The starting design is a nanobody that sits against a GFA family protein from Pseudomonadota, using mainly its long CDR3 loop, with CDR1 and CDR2 helping at the sides. All structures and outcomes here come from a structure prediction model, so real binding may differ. Residues are numbered sequentially along each chain, not by an antibody scheme.

The target: MLLKGSCHCRAVRFSVRSHTPVPYLHCYCSICRKTAGGSGSAINILGEAASLKITGKAHVAVYRPRRGLRHFCRKCGSALWISDARWAEWVYPFASALDTPLPVPRERQHILLDSKAPWVRVPSGGGEKRFRGYPREAIIDWHRKRKLLAP

The starting nanobody: QVQLVESGGGLVQAGGSLRLSCAASRRLSDSYTMAWFRQAPGKEREFVAKIAWFLGTTTYGDSVKGRFTISRDKGKNTVYLQMDSLKPEDTAVYYCAAKRFLYPFRYGDEYDYWGQGTQVTVSS

Structure prediction before any mutation:
């Protein structure tokens, strides 16, 4: 599935192919919480690094908190994608930066809840799974098991 | 738990070829990356090659580019290392290793599973 994204000011535009486009995995870690600027979590989509095409690359800035590089627009501050040299075959667009409509998840996972801000409410119910840390199920395996892999 | 078993090592003359195999004890999920490392006596372990199980993307160490080819057979749960144009400096114990990609910035950036190794000796 080809995904197109942009920053808010549109100085940066990009495209990337994903086989795992469902935005089911909400990360509440302090890096996601603080760098995304939203309501306490962020979602990253797993993409093929070799398929990444960028327009306006000169406006892309990078932040390295621990592992990986967080790419954002230097003009408007929009979070765009994450990369990691140890996993150079992958790139991780923020779901919030994608203009292409993503499949609506029927179930969601909420991870790194030990780092959640106290005012953030995490949905509950049959379709919601909660993890203090990381789940053991890989993003690829989650999609394959549910027959949600995209070509 | 994944157990990795290497085979195909042995003695070969310089300029020769050898094919190593690494069989996994169970079906590998698409989240794995498989790799070969080697260690000669008195030297640090050296990266040789890796292959992403899902994408098939390969990466090679500089000392083996153009001579070694990594490949996989998902049906047999096996990764291969074809070694051509062998040199005496390729003499080492070769290890198969596996790491698993779960989620960005999570465990699996270090290799979690290692085989016992297979000896490759290249004579002049």
């Amino acid at each position: 599935m080809l995904l197109k994204g942009s920053c808010h000011c549109r100085a940066v535009r990009f495209s990337v192919r994903s086989h795992t486009p469902v935005p089911y995995l909400h990360c509440y870690c302090s890096i996601c919480r603080k760098t995304a600027g939203g309501s306490g979590s962020a979602i990253n989509i797993l993409g093929e690094a070799a398929s990444l095409k960028i327009t306006g690359k000169a406006h892309v800035a990078v932040y390295r908190p621990r592992r990986g590089l967080r790419h954002f627009c230097r003009k408007c501050g929009s979070a765009l994608w994450i990369s990691d040299a140890r996993w150079a075959e992958w790139v991780y667009p923020f779901a919030s930066a994608l203009d292409t409509p993503l499949p609506v998840p029927r179930e969601r996972q909420h991870i790194l809840l030990d780092s959640k801000a106290p005012w953030v409410r995490v949905p509950s119910g049959g379709g919601e799974k909660r993890f203090r840390g990381y789940p053991r199920e890989a993003i690829i395996d989650w999609h394959r098991k549910r027959k949600l892999l995209a070509p | 738990q994944v157990q990795l078993v290497e085979s195909g090592g042995g003695l070969v003359q310089a300029g020769g070829s050898l094919r190593l195999s690494c069989a996994a004890s169970r079906r590998l999920s698409d989240s794995y990356t498989m790799a070969w490392f080697r260690q000669a006596p008195g030297k640090e372990r050296e990266f040789v090659a890796k292959i992403a199980w899902f994408l098939g993307t390969t990466t090679y160490g500089d000392s083996v580019k153009g001579r070694f080819t990594i490949s996989r057979d998902k049906g047999k749960n096996t990764v291969y290392l074809q070694m051509d144009s062998l040199k005496p400096e390729d003499t080492a114990v070769y290890y198969c290793a596996a790491k698993r990609f779960l989620y960005p910035f999570r465990y699996g950036d270090e290799y979690d599973y290692w085989g016992q190794g297979t000896q490759v000796t290249v004579s002049s």

In CDR1, S29 and S31 hydrogen bond to the target's D141, and D30 forms a salt bridge with the target's R144. In CDR2, F54 and L55 lie against a patch that includes the target's H19, E48, E89 and W90. CDR3 lays a largely hydrophobic stretch, F101 to F105, across the target, flanked by the charged R100, R106 and D109. Each variant is made from the best design so far, called the parent, and compared with it.

The first variant is F105I+R106K, in CDR3. In the parent, F105 touches the target's G68 and I82, and R106 rests on the target's Y134. Predicted binding is essentially unchanged. Both new side chains lie against Y134, while D109 loses its salt bridge to the target's R86. The pair keeps a hydrophobic residue beside a positive one, which may be why it is tolerated. The parent stays.

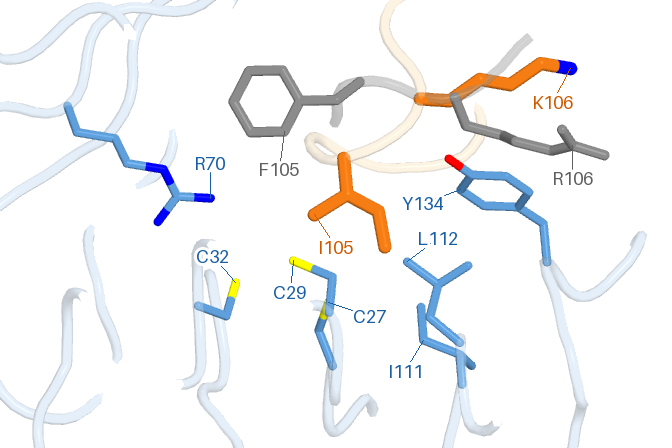
F105I+R106K near the target's C27, C32, I111 and Y134, with old side chains in gray, new ones in orange and target residues in blue. Dashes in these pictures mark polar contacts in a single prediction; some don't hold up in repeat predictions, and the text doesn't count them.

G108W puts a large ring on a CDR3 glycine that only grazes the target's W87. The variant comes out about level in the prediction and is not kept. The tryptophan finds no lasting partner, and D109 loses its salt bridge to the target's R67. Extra hydrophobic surface presumably helps only if there is something to bury it against.

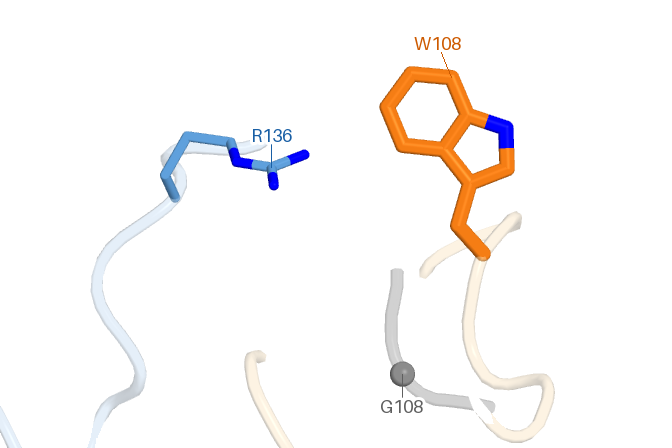
G108W and the target's R136, with the old binder laid onto the new pose.

In CDR2, L55Y replaces a leucine that nestles against the target's E48, E89 and W90. This is predicted to weaken binding. The tyrosine keeps E48 and W90 and reaches the target's H19, but leaves E89. CDR3 contacts change too: Y107 picks up the target's R66, F105 leaves G68, and the salt bridge from D109 to R86 goes. A long, flat ring may fit this spot less well than a compact, branched side chain.

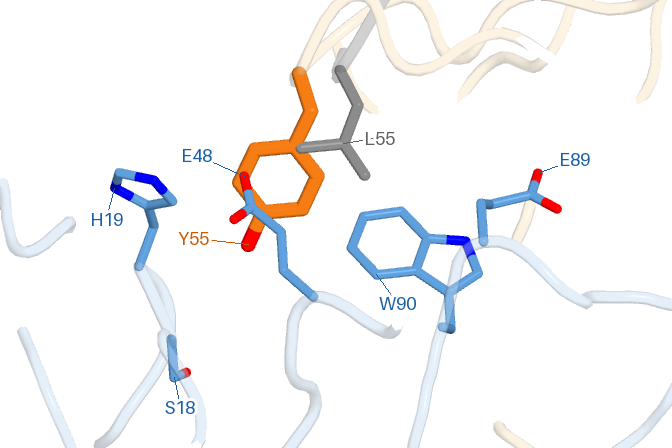
L55Y among the target's H19, E48, E89 and W90.

F101Y adds a hydroxyl to the CDR3 ring that sits among the target's L46, W87 and Y92. The modelled interface is neither better nor worse, so the parent stands. The tyrosine keeps this packing and hydrogen bonds to Y92, and the backbone of F105 gains a hydrogen bond to the target's Y134. However, D109 loses its salt bridges to the target's R67 and R86, so gains and losses may cancel.

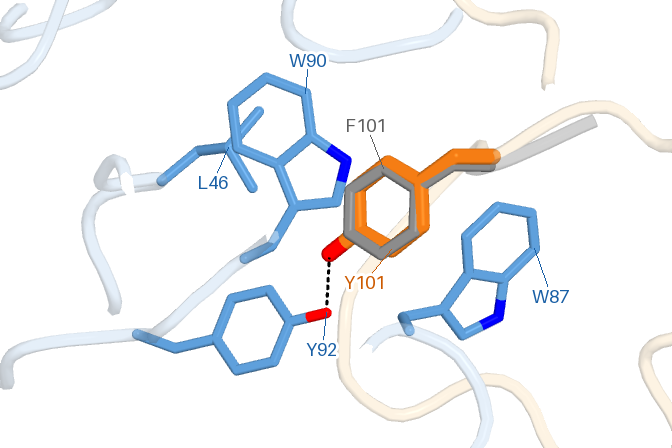
F101Y with the target's L46, W87, W90 and Y92.

G108K returns to the glycine at the edge of the target's W87, now with a positive charge. It makes no real difference to predicted binding and is set aside. The lysine hardly reaches W87 either, although F105 trades the target's G68 for C27, C32 and N44. With both tryptophan and lysine tolerated, position 108 appears to lie outside the working interface.

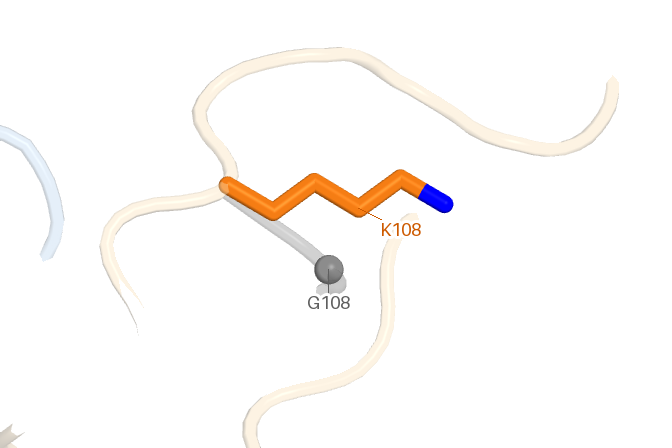
G108K with the old binder laid onto the new pose and no target residue close enough to draw.

F101P+R106Y changes both the ring lying on the target's L46, W87 and Y92 and the arginine lying on its Y134. The result is a poorer predicted binder. Y106 rests on Y134 and hydrogen bonds to it through the backbone, but P101 retains only W87. Next door, L102 loses its backbone-to-backbone hydrogen bond with the target's I139. Proline is small and restricts the backbone, which makes it the likelier cause, though this variant cannot separate the two mutations.

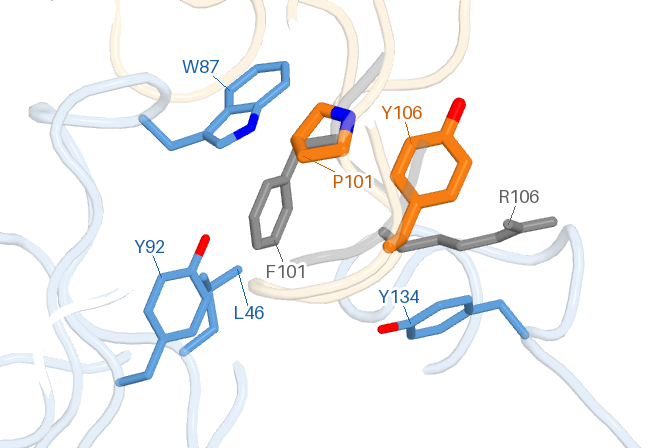
F101P+R106Y with the target's L46, W87, Y92 and Y134.

L55H tries a smaller, polar ring in place of the leucine on the target's E48, E89 and W90. It comes out behind in the prediction. Histidine holds on to W90 alone, and nearby T57 also loses E89, although the F105 backbone gains a hydrogen bond to the target's Y134. Both rings tried at position 55 give up E89, suggesting that leucine's shape suits the nonpolar stems of these glutamates.

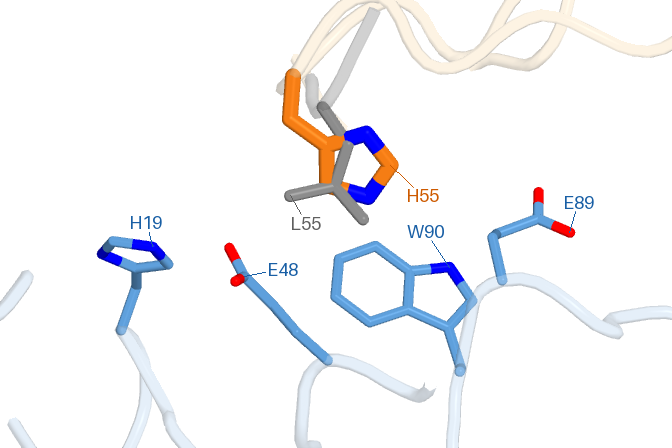
L55H beside the target's H19, E48, E89 and W90.

Y103W enlarges a CDR3 ring that contacts the target's L25, I111, Y134 and I139. Binding is expected to stay much the same, and the mutation is not kept. Yet the tryptophan merely brushes I139, and D109 loses its salt bridge to the target's R86. The contacts do not explain why so much lost packing costs so little.

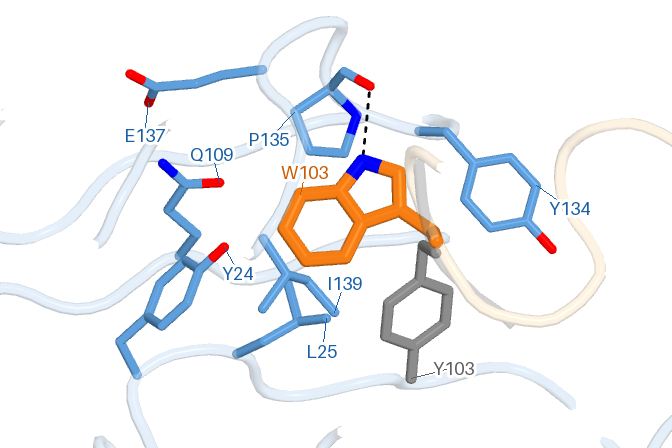
Y103W near the target's L25, Y134, P135 and I139.

D30F+D109E alters two acidic residues: D30 in CDR1, paired with the target's R144, and D109 in CDR3, paired with its R67 and R86. The modelled interface deteriorates. F30 lies against the target's I140, R144 and L149, while E109 makes no stable contact despite keeping the charge. The new packing probably fails to repay the lost salt bridges, but the cost cannot be assigned to either mutation alone.

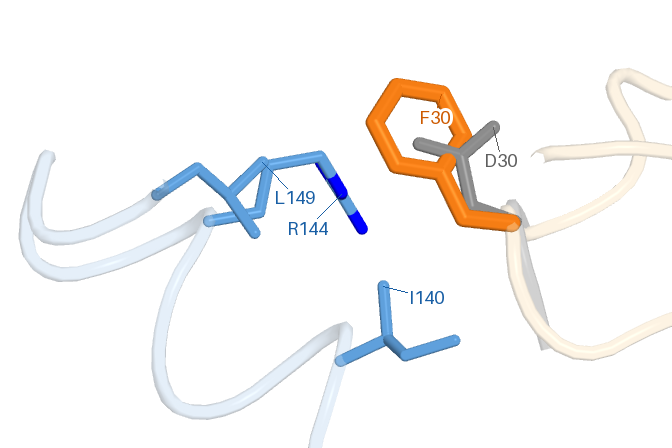
D30F with the target's I140, R144 and L149.

Y103H+R106V shrinks two CDR3 side chains, the tyrosine on the target's L25, I111, Y134 and I139 and the arginine on Y134. This pair is predicted to strengthen binding and becomes the new parent. H103 keeps L25, Y134 and I139, while V106 rests on Y134 and makes a backbone hydrogen bond to the target's R86. Around them, L102 gains the target's R136, F105 moves from G68 and I82 to C27 and C32, and D109 loses its salt bridge to R86. Smaller side chains may let the loop settle better, and removing a positive charge may suit this arginine-rich surface. Neither mutation can take the credit by itself.

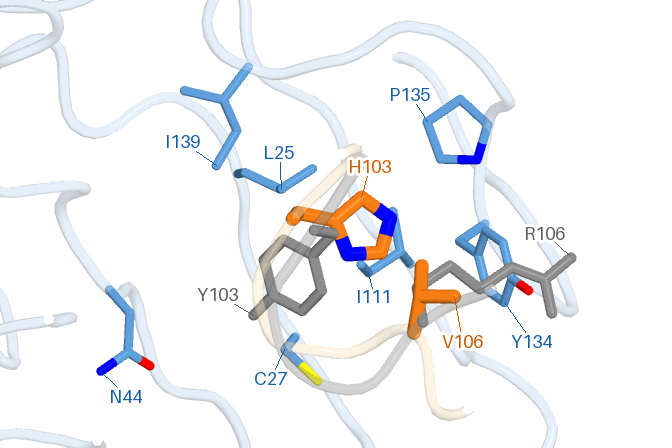
Y103H+R106V with the target's L25, C27, I111, Y134 and I139.

On this parent, S31F+R100Y replaces two polar residues that converge on the target's D141. S31 hydrogen bonds to it, and R100 forms a salt bridge with it while also bonding to the backbone of the target's R136. The variant is expected to be a far weaker binder. The model cannot place it on the target with confidence, so there are no new contacts to interpret. Plausibly, two bulky rings crowd the aspartate while depriving it of well-suited polar partners.

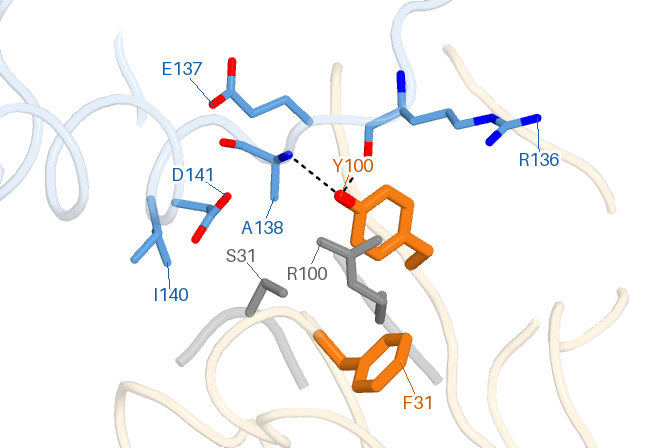
S31F+R100Y near the target's R136, A138, I140 and D141.

K99I swaps out the CDR3 lysine that leans on the target's W87. Predicted binding holds steady, and the parent is retained. Isoleucine leans on W87 as well, which suggests that this contact uses the lysine's hydrocarbon stem and has little need of its charge.

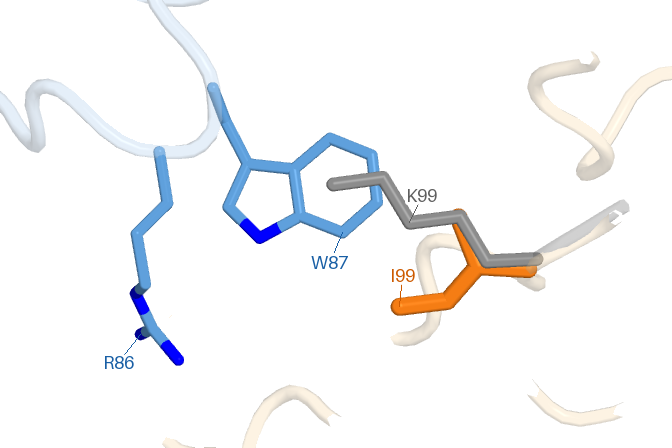
K99I beside the target's R86 and W87.

F101Y is now tried on the current parent, where the phenylalanine touches the target's W90 as well as L46, W87 and Y92. This time the variant is a poorer predicted binder. The tyrosine keeps the same neighbors but makes no hydrogen bond to Y92. Elsewhere, H103 gains the target's P135 and L102 loses R136. The hydroxyl had a partner in the earlier, neutral variant, and burying it without one may be the cost here.

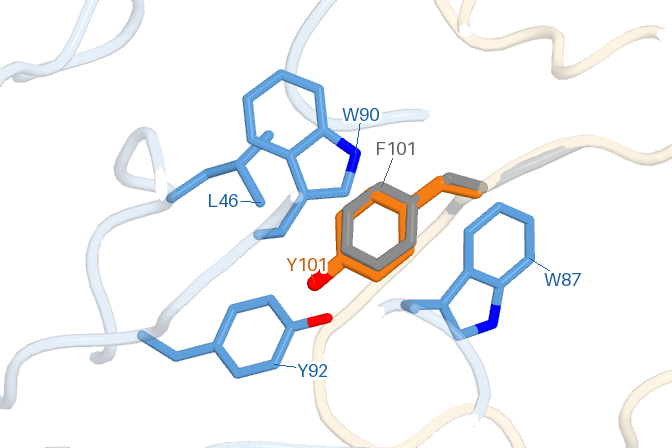
F101Y in the H103 and V106 background, with the target's L46, W87, W90 and Y92.

F101P, on its own, removes that same ring from the target's L46, W87, W90 and Y92. It falls far behind in the prediction. The nanobody shifts its pose, and the proline touches only the target's A138. F54 loses the target's W90, K99 loses W87, and R100 loses its hydrogen bond to the R136 backbone. New packing by D30 and P104 evidently does not compensate. F101 looks like an anchor for the whole pose, which supports the earlier suspicion about proline.

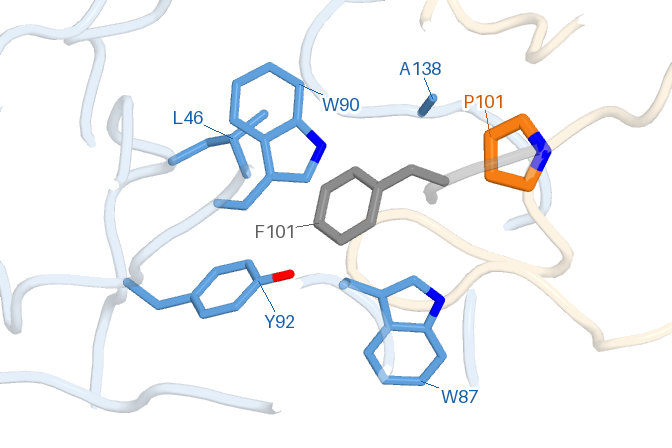
F101P with the target's L46, W87, W90, Y92 and A138.

S31K puts a positive charge on the CDR1 position that hydrogen bonds to the target's D141. It is predicted to weaken binding sharply. The lysine does form a salt bridge with D141 and touches the target's A138, but R100 loses its links to both D141 and the R136 backbone. L102 also leaves the target's R136, while H103 gains P135. The long lysine seems to displace R100, so an attractive new charge pair disrupts an existing network.

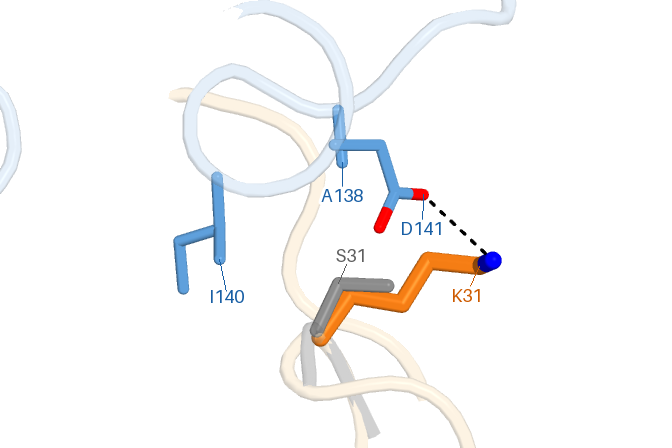
S31K near the target's A138, I140 and D141.

V106Y places a ring where the parent's valine rests on the target's Y134 and bonds through its backbone to R86. The modelled interface improves, and the mutation is kept. Y106 lies against Y134 without that backbone bond, while H103 gains the target's P135 and P104 gains its N44. A broader aromatic surface probably covers Y134 better and helps seat the loop. Tyrosine here was also part of the weaker F101P+R106Y variant, where the proline may have masked any benefit.

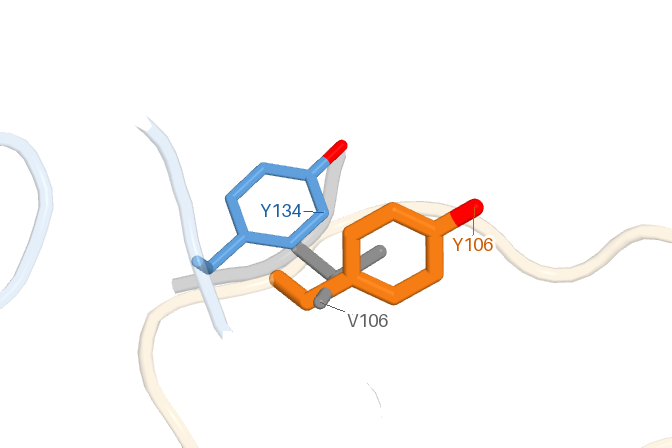
V106Y against the target's Y134.

The best design overall carries Y103H+R106Y relative to the start. It is a better predicted binder than the starting nanobody, and its modelled interface is moderately confident.

Its sequence: QVQLVESGGGLVQAGGSLRLSCAASRRLSDSYTMAWFRQAPGKEREFVAKIAWFLGTTTYGDSVKGRFTISRDKGKNTVYLQMDSLKPEDTAVYYCAAKRFLHPFYYGDEYDYWGQGTQVTVSS

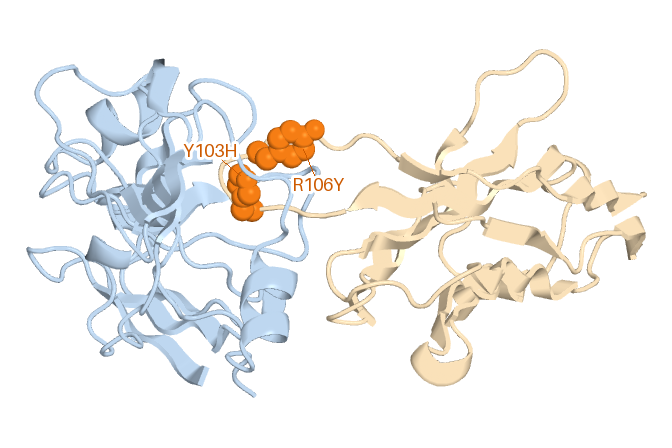
The whole final complex, with the target in pale blue, the binder in pale orange and the side chains that differ from the start as orange spheres.

For this target, the predictions favor a CDR3 anchored by phenylalanine at 101, filling the hydrophobic site formed by the target's L46, W87, W90 and Y92. In the best design, L102 pairs its backbone with the target's I139, and F105 lies among its L25, C27, C32 and I111. An uncharged side chain at 106, preferably tyrosine, suits the target's Y134, in combination with histidine at 103. Leucine is favored at 55, against the target's E48, E89 and W90.

Around this core, the predictions favor keeping the polar residues: a small serine at 31 for the target's D141, arginine at 100 beside it, and aspartates at 30 and 109 facing the target's arginines. The evidence for 30, 100 and 109 comes only from paired mutations. Positions 99 and 108 tolerate the changes tried but gain nothing from them. The changes to avoid are proline or an unpaired hydroxyl at 101, tyrosine or histidine at 55, and long or bulky side chains that crowd the target's D141.